The starting design is a nanobody that lays its CDR3 along a TlpA family protein disulfide reductase from Gammaproteobacteria.

Target: MNRLLRPVVPMLLFACCVAQPVVAEPADFTLQDLSGKPVSLSDFRGRWVVVNFWASWCSPCVREIPELVTFQSNHPDVRVIGINFEEGSARDAAEFLRPFAVNFPNLKIGSMPLAPFEPLEGLPTTAIVDPDGEMVERYLGPMNAANLAATLARHADRSGGPE

Starting nanobody: QVQLVESGGGLVQAGGSLRLSCAASGFTSRITDMHWYRQAPGKEREWVAAIKWSNPKTHYADSVKGRFTISRDNAKNTVYLQMNSLKPEDTAVYYCNVFVELEEWVIFFYWGQGTQVTVSS

Predicted structure:
């Protein structure tokens, strides 16, 4: 019996939302890279973006890192972005990555959820963002370079085919 | 499967204290991390604190640092959140979140059902 929580005006909130139909807003975030420089997802509009959530204590994430390096080398027109999804310093993450010679930016997760990607169901998680900034897929589990390429090709065919 | 049961929530005056517990059962030998999250009415769920299973490293959101302490009892598969100097802004449902490594394939995230904390002024 909650006398104070009579939500009598959900329709008023609904009326305010009608000012614009929900246009799928492009996904965006701004996070610090491992040196503290801000990086925004919107910096990569016009490209397919692979957003990979990982942590140093996540064994399947670590096994996946060389596959992401290979993928990025073979697909310079795509942007891979790593999100270090763990507590601790950006310095520790950078030191962890050094022997992998990563060829893509890595960003440090913040304390607020990263919409539309979170909540995550686990790690590693890979999200595919199209050139307009729309998340078109989210996959839980490690991917190899070939499976990732096939996944992107499938979405590219759907979004316009060869132009 | 891992099951999580939170307890210790309730109504408390501002400036008071509560201790939350989260007991894990099931296949708990592969737990890597335990976390507390909270969700206030009409807001996004936000991270509060974390503790590693394998070492004593703890981490806190800025909004609770110095007031909240996360701890664990590995023998009981239980994580605790000691909440001191509570403020009305701490009013939320508090969720336990546990990371479990499954077969070296994925780290899976399990969530409890939540426990209500209400801080009255």
């Amino acid at each position: 019996m909650n006398r104070l929580l009579r939500p009598v005006v959900p329709m008023l909130l609904f009326a305010c939302c009608v000012a614009q139909p929900v246009v799928a807003e492009p996904a965006d975030f701004t996070l610090q890279d491992l040196s503290g420089k801000p990086v925004s997802l919107s910096d990569f509009r016009g490209r397919w973006v692979v957003v990979n959530f990982w942590a140093s204590w996540c064994s399947p994430c670590v096994r996946e890192i060389p596959e992401l390096v290979t993928f990025q080398s073979n697909h310079p027109d795509v942007r891979v972005i790593g999100i270090n999804f763990e507590e601790g310093s950006a310095r520790d993450a950078a030191e962890f990555l050094r022997p992998f010679a990563v060829n893509f930016p890595n960003l440090k997760i913040g304390s607020m959820p990263l919409a539309p990607f979170e909540p995550l169901e686990g790690l590693p998680t890979t999200a595919i963002v199209d050139p307009d900034g729309e998340m078109v897929e989210r996959y839980l589990g490690p991917m190899n370079a070939a499976n990732l390429a096939a996944t992107l090709a499938r979405h590219a065919d759907r979004s316009g085919g060869p132009e | 499967q891992v099951q999580l049961v939170e307890s210790g929530g309730g109504l408390v005056q501002a400036g008071g204290s509560l201790r939350l517990s989260c007991a894990a059962s099931g296949f708990t030998s592969r737990i890597t991390d335990m976390h507390w999250y909270r969700q206030a009415p009409g807001k996004e769920r936000e991270w509060v604190a974390a503790i590693k299973w394998s070492n004593p490293k703890t981490h806190y959101a800025d909004s609770v640092k110095g007031r909240f302490t996360i701890s664990r009892d590995n023998a009981k598969n239980t994580v605790y959140l000691q909440m001191n100097s509570l403020k009305p802004e701490d009013t939320a449902v508090y969720y336990c979140n546990v990371f479990v490594e499954l077969e070296e394939w994925v780290i899976f995230f399990y969530w409890g059902q939540g426990t209500q904390v209400t801080v009255s002024s």

Numbering runs sequentially along each chain, following no antibody scheme. In CDR3, I107 and F109 make backbone hydrogen bonds to target L123 and E121, while the loop's side chains cover target W57, L140 and P142. Nanobody H35, W47, A50 and H59 surround target E87. All structures and binding outcomes here are predicted, and none has been measured. Each variant edits the best nanobody so far, which I call the template.

The first variant combines D33W, E104K and V106I. D33 sits near the like-charged target E87, the E104 backbone hydrogen-bonds to target R63, and V106 rests on target L140. Predicted binding is far weaker. No reliable pose emerges, so I can only suspect the bulk of tryptophan or a positive charge beside target R63.

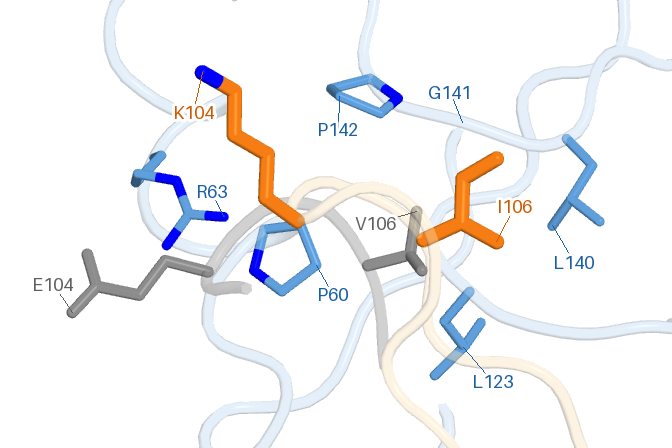
V106I and E104K near target R63 and L140, with old side chains gray, new ones orange and target residues blue. Dashes in these pictures mark polar contacts in a single prediction; the text follows the consensus of the predictions, so the two can differ.

Next, W105D and I107N replace a tryptophan lying on target P142 and an isoleucine against target W57 and C58. This variant is predicted to bind far worse, again without a settled pose. Making two neighbouring hydrophobic contacts polar probably costs packing, though the edits need not share the blame equally.

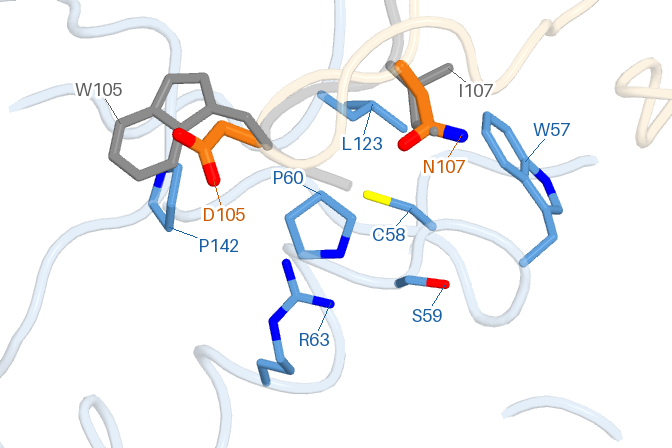
I107N and W105D with target W57, C58, R63 and P142.

Still on the starting design, D33T removes the acid near target E87, V106I enlarges the side chain on target L140, and F109S removes a ring touching target F85 and L120 through L123. The modelled interaction gets much stronger, and this becomes the template.

T33 now meets target W57, I106 extends to target G141, and S109 keeps the backbone bond to target E121. Nanobody T32 also reaches target W57, and F99 picks up target F85 and G122, apparently taking over from the missing ring. Charge relief and a closer fit may both contribute. V106I now looks an unlikely culprit in the first variant.

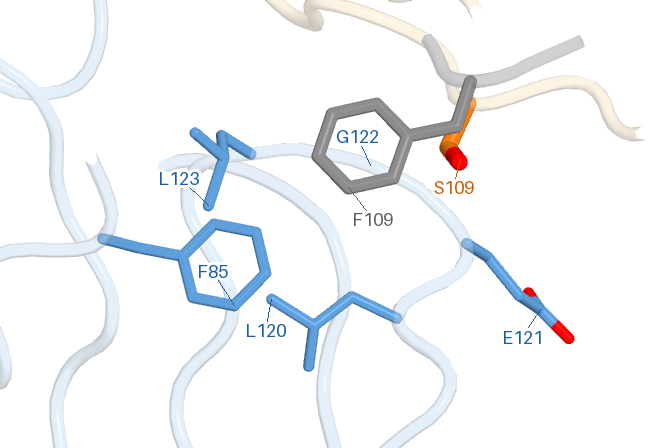
F109S beside target F85 and L120 through L123.

H59N changes a residue against target E87, while I107Y puts a ring where isoleucine touches target C58 and P60. The pair comes out behind in the prediction. Both new residues keep those contacts and Y107 adds target W57, but nanobody T33 loses that tryptophan and E104 loses its bond to target R63. Tyrosine may be crowding its neighbours.

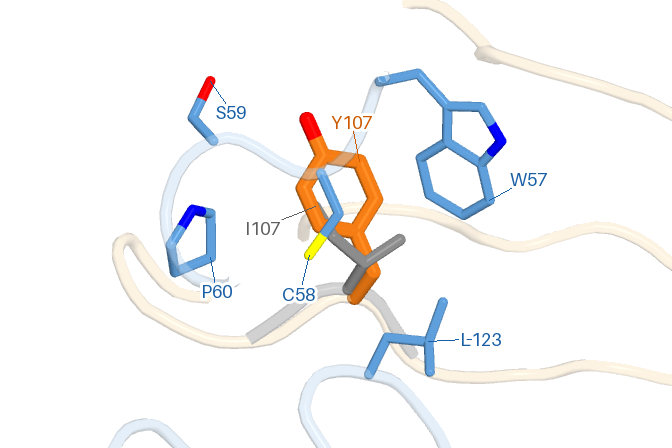
I107Y with target W57, C58, P60 and L123.

K52R alters a lysine that only grazes target W57 and E86, and W105D replaces the ring lying on target R63 and P142. Together they are predicted to strengthen binding, and both enter the template. R52 settles against target W57, while D105 forms a salt bridge with target R63 and still touches P142. Either could account for the gain. Since aspartate suits this spot, I107N was probably the trouble in the earlier pairing.

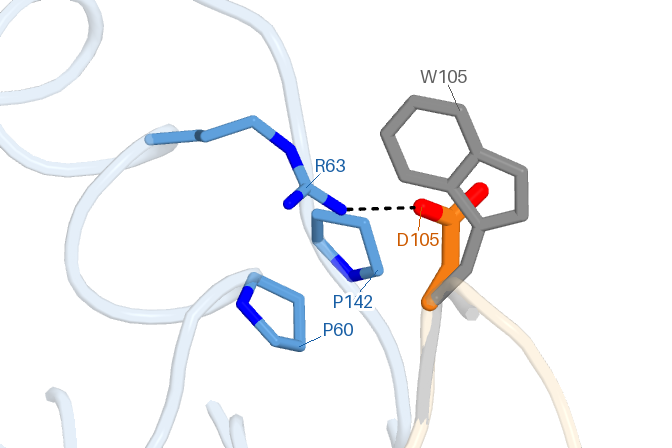
W105D beside target P60, R63 and P142.

I106T introduces a hydroxyl against target L140 and G141, and S109E places an acid where serine bonds to the backbone of target E121. Predicted binding falls sharply. T106 no longer reaches target G141, and E109 keeps only the backbone bond. Although R52 gains a salt bridge to target E86, framework residues E44, E46 and W47 lose contacts the template makes with target P113, M112 and S111. Repulsion from target E121 and poorer packing are both plausible causes.

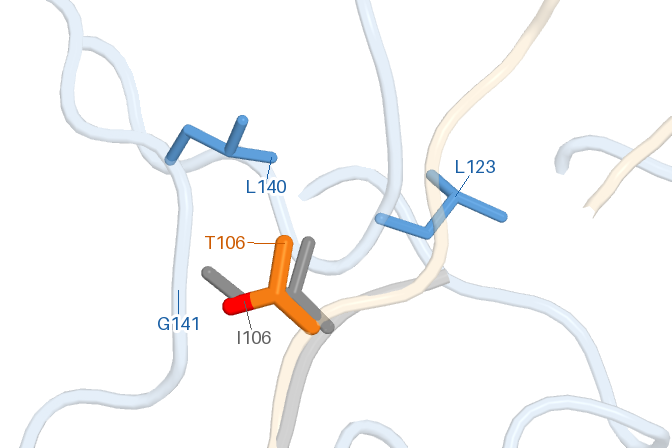
I106T with target L123, L140 and G141.

D105G removes the side chain paired with target R63, and I106L moves the branch point of the residue on target L140 and G141. The modelled interaction gets weaker. G105 makes little contact, L106 misses target G141, and the E104 backbone lets go of target R63. The R52 bridge to target E86 reappears, but seemingly cannot repay those losses.

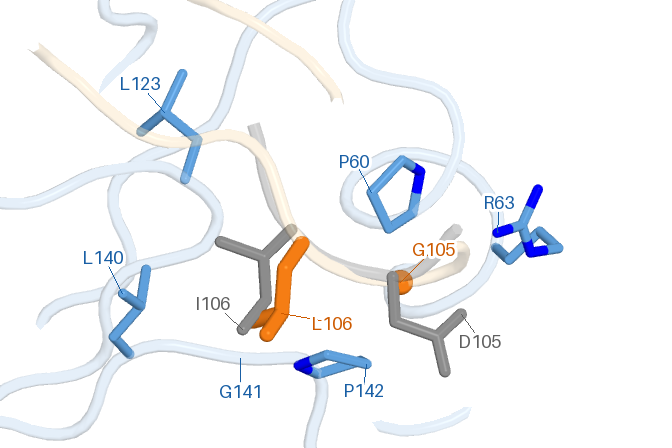
D105G and I106L near target R63, L140, G141 and P142.

I107L reshapes the side chain against target W57, C58 and P60, while F108Y adds a hydroxyl to the ring on target L140. Predicted binding is essentially unchanged, so the template stays. Both residues retain their contacts, as one might expect of conservative edits. Elsewhere, nanobody R52 and K57 gain salt bridges to target E86 and D92, and T32 leaves target W57.

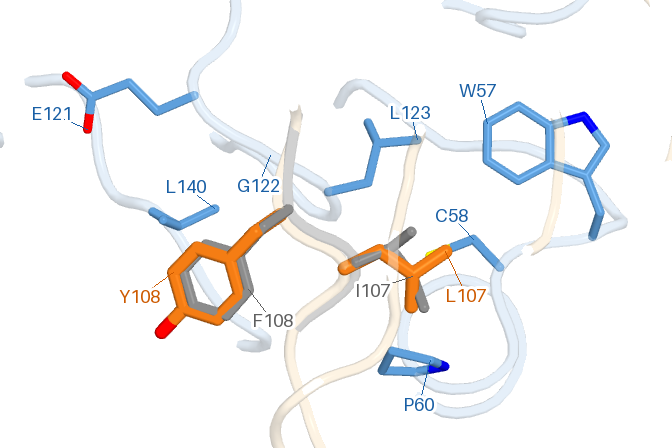
I107L and F108Y with target W57, C58, P60 and L140.

D105T takes away the acid facing target R63, and S109D installs one at the position bonded to target E121. This variant comes out far behind in the prediction, with no dependable pose to inspect. My inference is that it trades an attractive charge pair for a repulsive one.

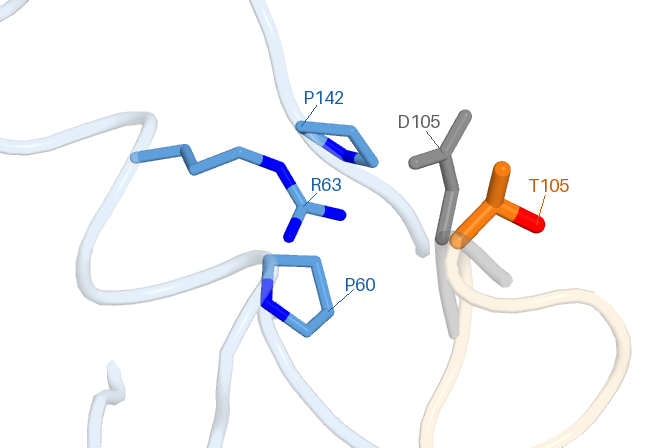
D105T beside target P60, R63 and P142.

The next variant carries T32N, I106T, I107V and S109K. In the template, T32 touches target W57, the two isoleucines cover the target's L140 and C58 patches, and S109 lies against target E121. It is predicted to bind worse.

N32 and K109 add hydrogen bonds to the target backbone at W57 and L120, but T106 loses target G141 and V107 loses target W57. The framework contacts with target S111 through P113 also go, as they did when I106T accompanied S109E. Added polar bonds seem a poor exchange for packing, though no single edit can be blamed.

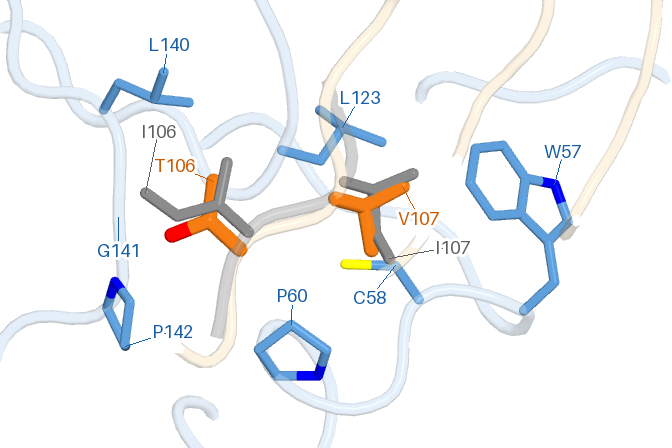
I107V and I106T with target W57, C58, L140 and G141.

T32R lengthens a side chain on target W57, and E104P puts proline where the backbone bonds to target R63. Predicted binding is stronger, and both edits are carried forward. R32 and P104 make the same contacts as their predecessors, so those do not explain the gain. Proline may help hold the loop in its bound shape.

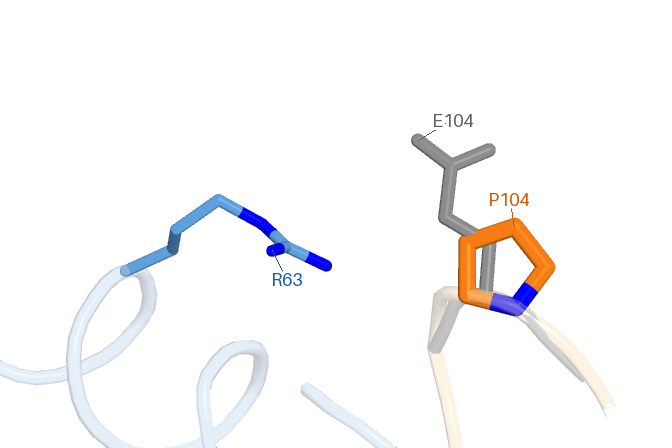
E104P beside target R63.

R52S shortens the arginine lying on target W57, and I107L changes the isoleucine currently against target C58 and P60. These edits are predicted to weaken binding. L107 keeps its contacts and reaches target W57, but S52 has no lasting partner and R32 also comes off that tryptophan. Leucine was tolerated earlier, making the loss of R52 the likelier cause.

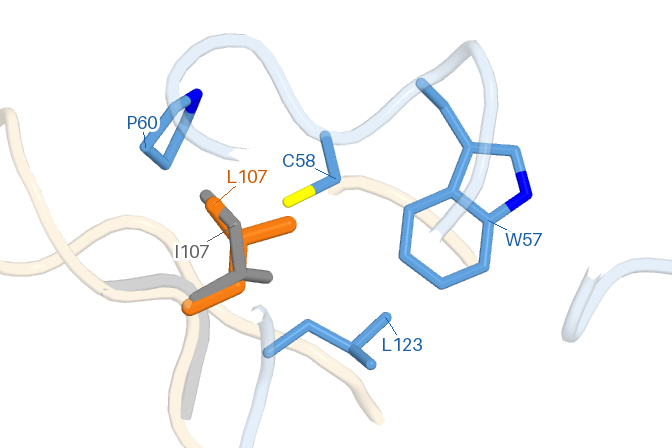
I107L with target W57, C58, P60 and L123.

E101Q and E103T neutralise two acids with no regular target contact, while I107N replaces the isoleucine on target C58 and P60. The variant falls behind the template in the prediction, and its pose shifts. N107 leaves those partners for target W57, G122 and L123. Q101 meets target W57 as R32 and T33 lose it, and the framework contacts rearrange. This again suggests that a hydrophobic residue at 107 keeps the loop seated.

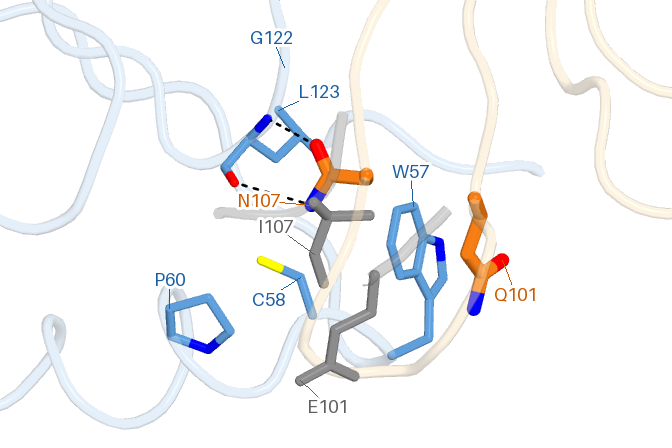
I107N and E101Q near target W57, C58, P60 and L123.

R30S, R32I, H35K and F108Y come together. R30 has no consistent partner, R32 lies on target W57, H35 now only brushes target E87, and F108 rests on target L140. The modelled interaction strengthens, and all four join the template.

K35 forms a salt bridge with target E87, the most evident explanation, although it is not tested alone. I32 and Y108 preserve the old contacts, and S30 stays clear. Nanobody I107 regains target W57, while F99 loses target G122.

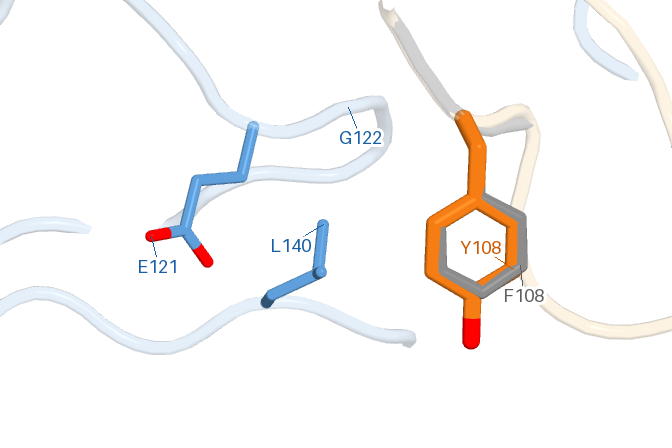
F108Y with target E121, G122 and L140.

F99V removes the ring spanning target W57, F85 and L123, and I106N makes the residue on target L140 and G141 polar. Predicted binding is much weaker. V99 reaches only target W57, N106 scarcely engages, and T33 slips off target W57. The likely cost is hydrophobic packing lost at both sites.

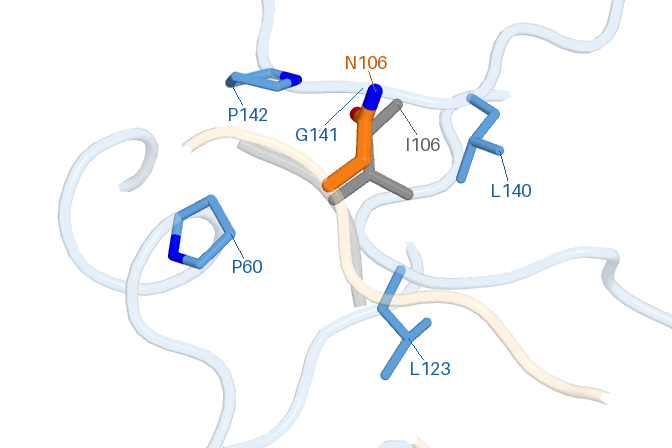
I106N near target L123, L140, G141 and P142.

The best design overall is the template carrying R30S, T32I, D33T, H35K, K52R, E104P, W105D, V106I, F108Y and F109S. It is predicted to bind far better than the start, with a confidently modelled interface.

Final nanobody: QVQLVESGGGLVQAGGSLRLSCAASGFTSSIITMKWYRQAPGKEREWVAAIRWSNPKTHYADSVKGRFTISRDNAKNTVYLQMNSLKPEDTAVYYCNVFVELEPDIIYSYWGQGTQVTVSS

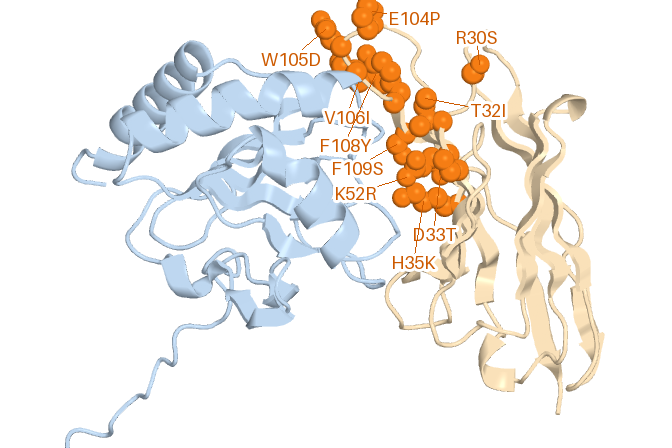
The final complex, with the target pale blue, the nanobody pale orange and side chains that differ from the start as orange spheres.

For this target, the predictions favor a CDR3 that pairs its backbone with target E121 and L123 and packs hydrophobic side chains around them. On the nanobody, that means phenylalanine at 99, isoleucine at 106, isoleucine or perhaps leucine at 107, and phenylalanine or tyrosine at 108. Nanobody I32, T33 and R52 gather around target W57, while framework E44, E46 and W47 lie along target S111 through P113. The favored charges are complementary, with K35 facing target E87 and D105 facing target R63. Positions 104 and 109 bond through their backbones, and proline and serine respectively suit them. With the caution that edits always came in groups, the predictions argue against acids at 33 or 109, polar residues at 106 or 107, a bulky ring at 107, and trimming the side chains at 52 or 99.